The target was the Antitoxin SocA-like Panacea domain-containing protein.

Target sequence: MLQYTPETDVFFSDKKILVNHILSKIEINSSIRVLKVLYLLYAYYGATYGSLKYDDDEFEKYPSRLFDADFEAWQYGPVDCEVWSDYKYDKFEKKEFLGNTSQEKDVILFINDLITQMNEVNDFGLVERTHQDTSWSNVYRVGEKHIKMDNDKIVEEYIEKYVGA

Starting minibinder sequence: MEVDSELLKFLLSAFNDAKEFAKDANKYDKDNGDSLEYKRKFVREFFKEFKKESKYADREERRRVIKLMIILDLALYAFVDADKFLEQ

The two are predicted to dock like this:
């Protein structure tokens, strides 16, 4: 896929809320860390909550994606372009998201636990983790800018790795 | 269907062992990148079994297993040496 396609079935309709929450939980504030944590959470959520649906799933509805992502393949891993720009221009703040429903609180606990573990990983470790993704490595080319990633391939790869066929 | 909680106990035990193994191996890994690849292979074999065993678990138990697998996988990268990364 060569073009950004908006995602509408999303947990965070405003991805700034998620980035502000990430800022409230990370121990080191860097653009690399914010961007890699954002990507990894998108992929982990898609596989864990967005994909585990049963035929009688009317009581436990989770959006299929964490947010409306526009990922590009950069040298240091996947980057959401809007978030990169907004971070550069200081448009975020530390602000925790607490959630209102039991489903929202479950997802927030999942997010918080994963950020806690990612705080044990330095920025270059996070980049190396994202370089293992074929959804990045199959499209990244040295010296080329604005290479779009396929968000469905990202989630499919994480389903294969952690969930299975 | 009810998932056997013994699987989660085994996963937590394997996770703790893998963290200690990674610390010891990373002490020697500053001179050799090959042991990180061996650690990744080891964890992937566990993932195959846990995916198979959790396949029929209820959704909440599957999510707990998936989260533990993610956490174990991330722990392998906690000790990536910046010099080795910059050479990639």
């Amino acid at each position: 896929m060569l073009q950004y396609t908006p995602e509408t079935d999303v947990f965070f309709s405003d991805k700034k809320i998620l980035v502000n929450h990430i800022l409230s939980k990370i121990e080191i504030n860097s653009s690399i860390r914010v961007l890699k944590v954002l990507y990894l959470l998108y992929a982990y959520y898609g596989a864990t909550y967005g994909s585990l649906k049963y035929d009688d799933d009317e009581f436990e509805k989770y959006p299929s994606r964490l947010f409306d992502a526009d990922f590009e393949a950069w040298q240091y891993g996947p980057v959401d372009c809007e978030v990169w720009s907004d971070y550069k221009y200081d448009k975020f703040e530390k602000k925790e998201f607490l959630g209102n429903t039991s489903q929202e609180k479950d997802v927030i606990l999942f997010i918080n636990d994963l950020i806690t573990q990612m705080n044990e990983v330095n920025d270059f470790g996070l980049v190396e983790r994202t370089h293992q993704d074929t959804s990045w490595s199959n499209v990244y080319r040295v010296g080329e800018k604005h290479i779009k990633m396929d968000n469905d391939k990202i989630v499919e790869e994480y389903i294969e790795k952690y969930v299975g066929a | 269907m009810e998932v056997d909680s013994e699987l989660l106990k085994f996963l937590l035990s394997a996770f703790n062992d893998a963290k200690e193994f990674a610390k010891d191996a990373n002490k020697y890994d500053k001179d050799n990148g090959d042991s990180l690849e061996y650690k990744r292979k080891f964890v992937r074999e566990f993932f195959k079994e846990f995916k198979k065993e959790s396949k029929y678990a209820d959704r909440e138990e599957r999510r707990r297993v998936i989260k533990l697998m993610i956490i174990l996988d991330l722990a392998l990268y906690a000790f990536v040496d910046a010099d080795k990364f910059l050479e990639q």

All structures and binding effects described here were predicted by computation, not measured in a laboratory.

## Trial 1: I70L and L74A

With I70L and L74A, predicted affinity fell sharply, and the starting design remained the baseline. On the binder's third helix, Ile70 had rested against target Tyr44, Leu114 and Tyr162, and Leu74 against target Tyr44, Gln117 and Met118. The variant could not be placed reliably on the target, so lost hydrophobic packing was only a plausible explanation.

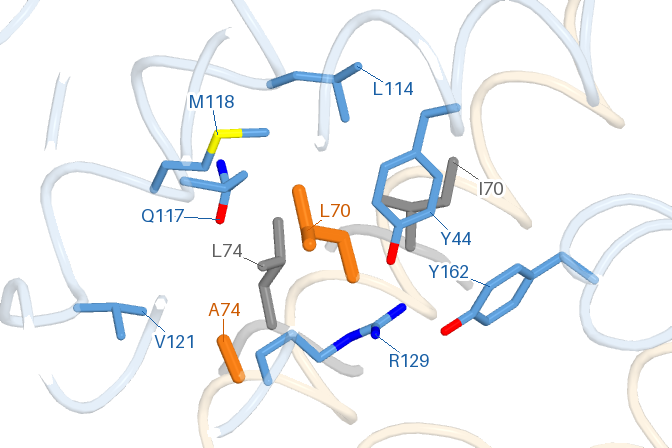
I70L and L74A, with old side chains in gray, new ones in orange, and target residues including Tyr44, Leu114, Met118 and Tyr162 in blue. Here and below, any dashes link polar atoms that lie close in one sampled model; only those that persist from model to model count as bonds in the text.

## Trial 2: E60R and I70L

The E60R/I70L variant looked neither better nor worse than the baseline in the prediction, and was not kept. Binder Arg60 gained a salt bridge to target Glu60, while binder Leu70 kept target Tyr44 and Tyr162 and traded Leu114 for Phe110. Unless the bridge masked a cost, leucine was tolerated here, pointing to L74A as the likelier cause of the previous loss.

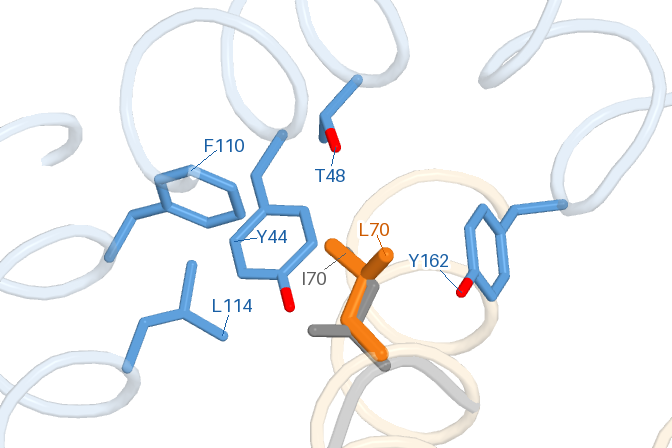
I70L among target Tyr44, Phe110, Leu114 and Tyr162.

## Trial 3: R59L and D73F

According to the prediction, the R59L/D73F variant bound far worse than the baseline. Binder Leu59 still reached target Tyr54 and added Leu52. Binder Asp73, however, had formed salt bridges to target Arg129 and Lys161 and a hydrogen bond to Tyr162, whereas phenylalanine only grazed that tyrosine. Losing this polar network probably mattered most, though neither swap was tested alone.

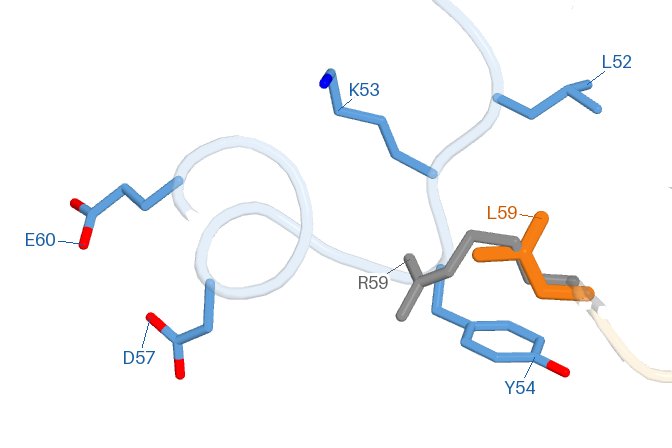
R59L beside target Leu52, Tyr54 and Asp57.

## Trial 4: F47I

For F47I, predicted affinity improved, and the variant became the baseline. Phe47, on the binder's second helix, had leaned on target Tyr162, but isoleucine made no lasting target contact. Meanwhile, binder Lys19 and Lys23 gained salt bridges to target Glu120, and Lys19 a hydrogen bond to target Gln117. The smaller side chain may have let the binder settle differently, engaging its first helix.

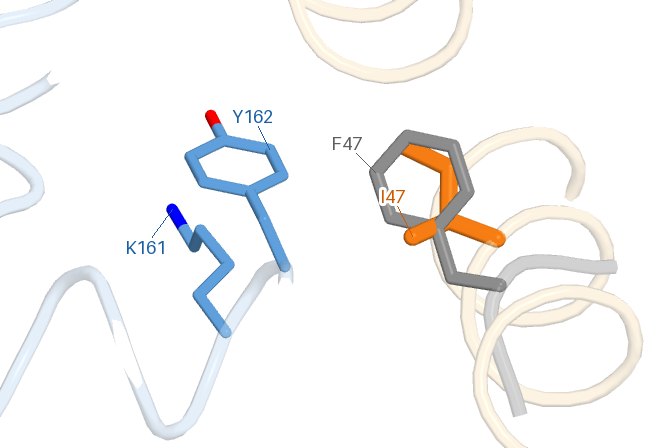
F47I near target Lys161 and Tyr162.

## Trial 5: G33R and L86K

Incorporating G33R and L86K boosted predicted affinity, and both were carried forward. Neither binder position had engaged the target before. Arg33, on the second helix, now formed a salt bridge with target Glu128, while Lys86 stayed free in the binder's tail. The bridge was a plausible contributor, though not isolated, and binder Glu37 also came close to that same negative charge.

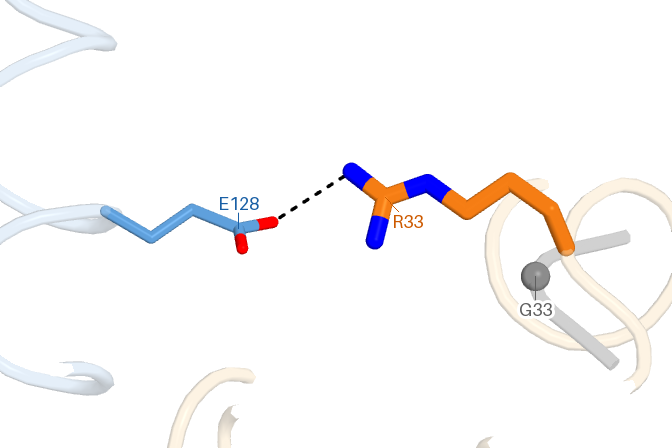
G33R with target Glu128.

## Trial 6: I66V and Y77H

Carrying I66V and Y77H, the binder formed a modelled interaction that roughly matched the baseline's, so neither swap was retained. Binder His77 preserved the tyrosine's packing against target Gly125, Glu128, Arg129 and Gln132 and added a hydrogen bond to Glu128. Binder position 66 shifted from target Val163 to Thr48 and Tyr162. A smaller polar ring apparently sufficed at position 77.

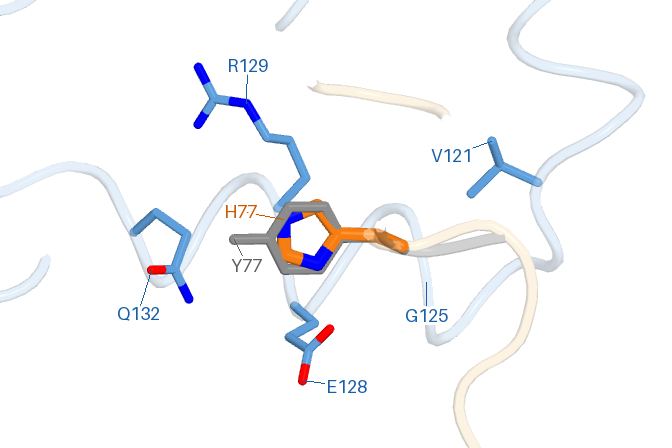
Y77H against target Gly125, Glu128, Arg129 and Gln132.

## Trial 7: F46I and A82E

With F46I and A82E, computed affinity rose, giving a new baseline. Position 46, on the binder's second helix, had no persistent target contact before or after, and Glu82 in the binder's tail lay against target Phe124 just as alanine had. The contacts did not explain the gain.

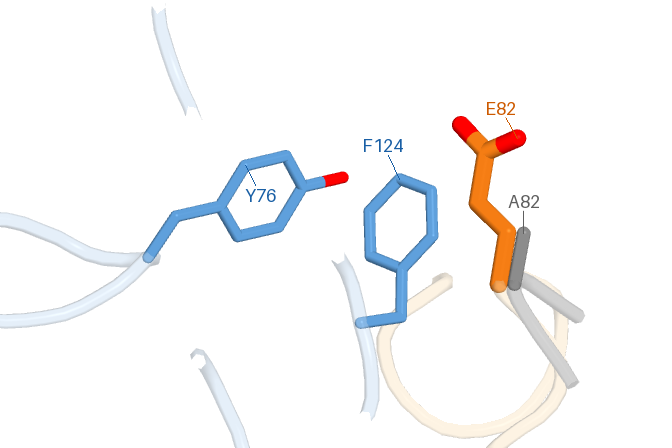
A82E beside target Tyr76 and Phe124.

## Trial 8: R44D and E87A

The R44D/E87A variant looked like a worse binder than the baseline in the prediction. Binder Arg44 had only brushed target Gln132, and neither new residue engaged the target. Elsewhere, salt bridges from binder Lys19 to target Glu120 and from binder Arg40 to target Glu128 disappeared. Reversing a charge on the second helix may have disturbed these pairings indirectly.

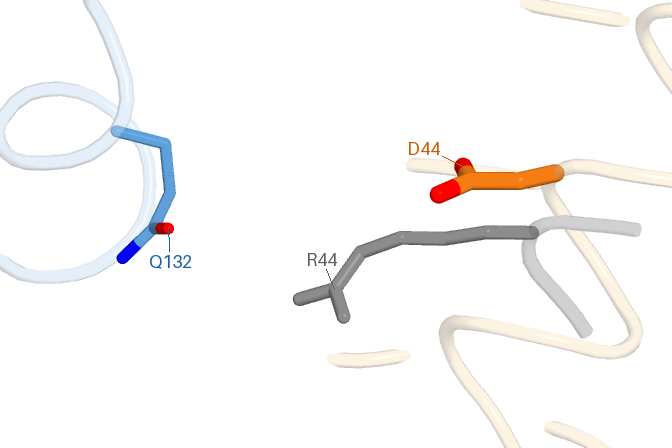
R44D near target Gln132.

## Trial 9: F42W and R44D

The prediction had the F42W/R44D variant binding worse than the baseline. Binder position 42 stayed out of contact, while binder Asp44 this time paired with target Lys161. Yet the bridge from binder Arg40 to target Glu128 vanished again. Two setbacks sharing R44D implicated that swap, perhaps because the aspartate drew Arg40, one helical turn away, off its partner.

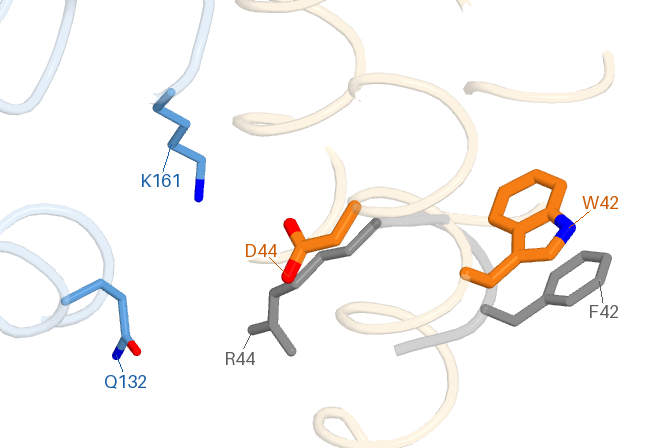
R44D and F42W with target Gln132 and Lys161.

## Trial 10: R40Y and Y77N

For R40Y with Y77N, predicted affinity diminished relative to the baseline. Tyrosine at binder position 40 gave up the salt bridge to target Glu128 and found no replacement. Binder Asn77 hydrogen-bonded to target Gln132 but no longer packed against Glu128. Both swaps thus withdrew contact from the same glutamate, a likely reason for the decline.

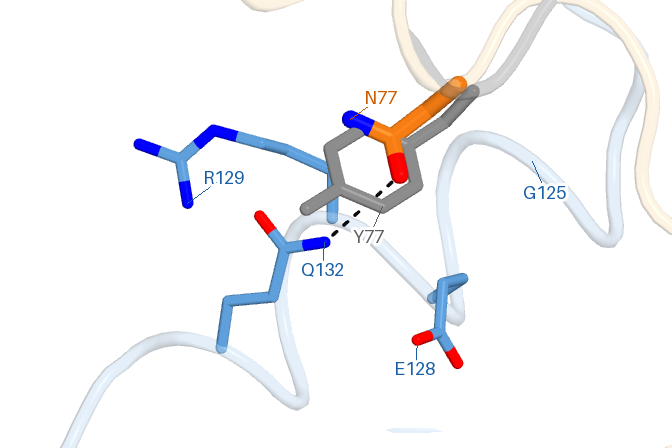
Y77N among target Gly125, Glu128, Arg129 and Gln132.

## Trial 11: V80F and E87V

Introducing V80F and E87V greatly reduced predicted affinity. In the binder's tail, Phe80 kept valine's backbone hydrogen bond to target Asn122 and its contacts with Phe124, Gly125 and Glu128, while position 87 remained unengaged. Neighbouring binder Phe79 lost its packing against target Asn122. The bulkier ring may have strained the tail, but the contacts hardly accounted for so large a loss.

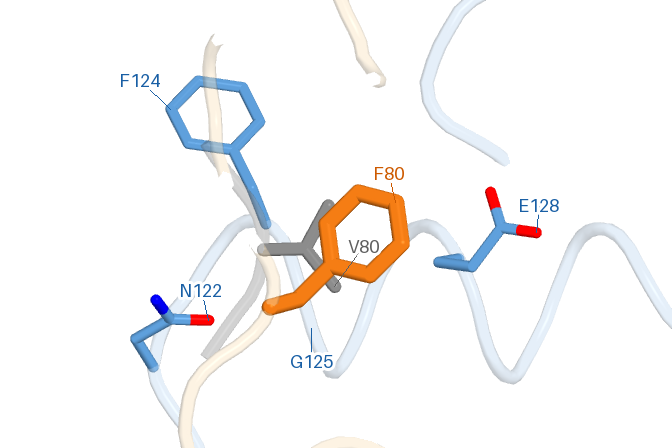
V80F beside target Asn122, Phe124, Gly125 and Glu128.

## Trial 12: D73L and F79T

Carrying D73L and F79T, the binder formed a far weaker predicted interaction than the baseline did. Binder Leu73 still touched target Tyr162 but could supply neither the hydrogen bond to it nor the salt bridge to target Arg129. Binder Thr79 scarcely reached target Asn122, where phenylalanine had packed. As in trial 3, a hydrophobic replacement for Asp73 accompanied a large loss, suggesting that packing could not substitute for the carboxylate.

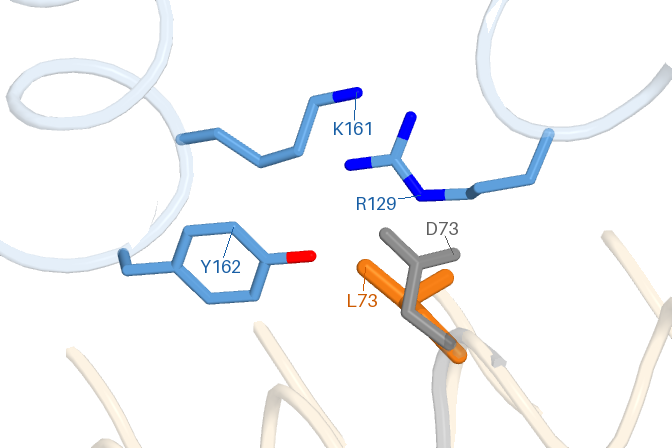
D73L with target Arg129, Lys161 and Tyr162.

## Trial 13: I66L and L74F

With I66L and L74F, modelled affinity fell. Binder Leu66 added target Thr48, and binder Phe74 reached beyond target Met118 to Leu40, Tyr44 and Arg129. However, binder Ile70 lost target Tyr162, and binder Arg62 lost its hydrogen bond to the backbone of target Val163. The ring may have wedged the helix away. Together with trial 1, this suggested that position 74 suited a medium-sized hydrophobic residue.

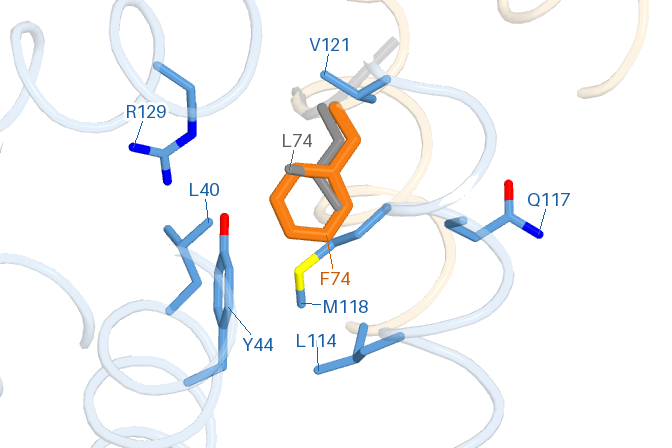
L74F among target Leu40, Tyr44, Met118 and Arg129.

## Trial 14: K55Y and Y77R

The K55Y/Y77R variant looked weaker than the baseline in the model. Binder Tyr55 gained a contact with target Ala165. Binder Arg77 hydrogen-bonded to target Gln132, but surrendered much of the ring's packing and brought positive charge close to target Arg129 and Lys161. Repulsion probably contributed, along with lost salt bridges from binder Lys19 and Arg40.

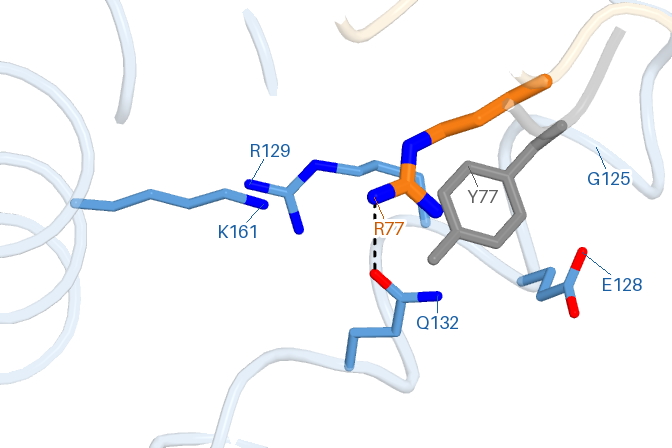
Y77R near target Glu128, Arg129, Gln132 and Lys161.

## Trial 15: R62N and K67R

According to the prediction, the R62N/K67R variant bound about as well as the baseline, which stayed in place. Binder position 62 exchanged target Leu52 and the hydrogen bond to Val163 for contact with Tyr54. Binder Arg67 lost lysine's packing against target Phe110 but kept the salt bridge to Asp113, so conserving the charge may have been enough.

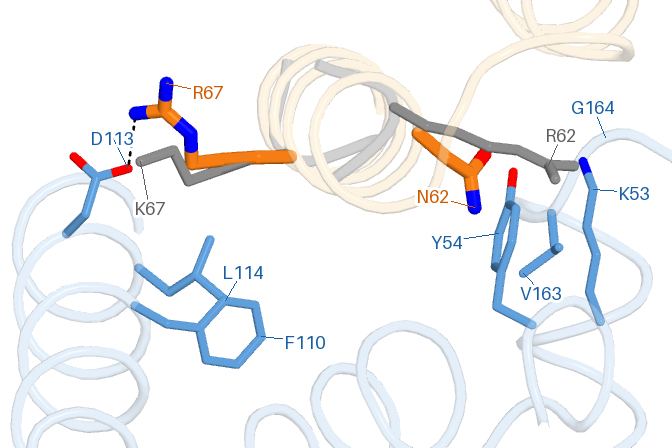
R62N and K67R with target Tyr54, Phe110, Asp113 and Val163.

## Trial 16: R40D and I71L

For R40D with I71L, predicted affinity dropped far below the baseline. Binder Leu71 kept target Gln117 and added Leu114, but binder Asp40 could not pair with target Glu128. Binder Lys19 also lost its hydrogen bond to target Gln117, and binder Lys23 its bridge to target Glu120. The charge reversal seemed the likelier cause, consistent with earlier setbacks in which the Arg40 bridge disappeared.

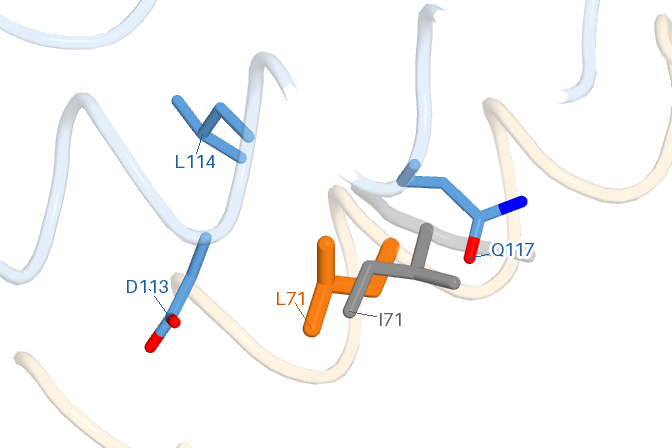
I71L beside target Asp113, Leu114 and Gln117.

## What the target wants from a binder

The best design came from trial 7. It carried G33R, F46I, F47I, A82E and L86K, and was predicted to bind far better than the start, with a confidently modelled interface.

Final sequence: MEVDSELLKFLLSAFNDAKEFAKDANKYDKDNRDSLEYKRKFVREIIKEFKKESKYADREERRRVIKLMIILDLALYAFVDEDKFKEQ

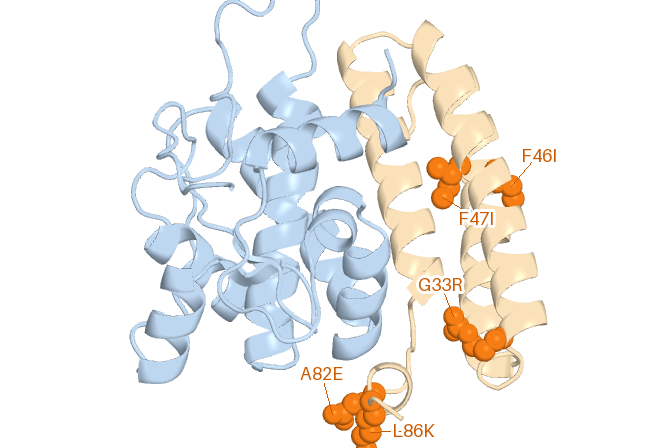
The final complex, with the target in pale blue, the binder in pale orange and side chains that differ from the start as orange spheres.

The predictions favored an aliphatic core on the binder's third helix: Ile70 against target Tyr44, Leu114 and Tyr162, and leucine at 74 against target Met118. Beside it, they favored aspartate at 73 for target Arg129 and Tyr162, a ring such as tyrosine or histidine at 77, and a compact valine at 80, where the tail's backbone bonded to target Asn122.

Around that core, the preferred binder offered positive charges to the target's acidic residues: Arg40 to target Glu128, Lys19 and Lys23 to target Glu120, and lysine or arginine at 67 to target Asp113. The gains came from swaps outside the core and may have been indirect, since even binder Arg33's bridge was absent from the final interface.

The predictions disfavored variants with a hydrophobic residue at binder position 73, alanine or phenylalanine at 74, asparagine or arginine at 77, phenylalanine at 80, or aspartate at 40 or 44. Each was tested alongside another swap, so these individual preferences remained inferences.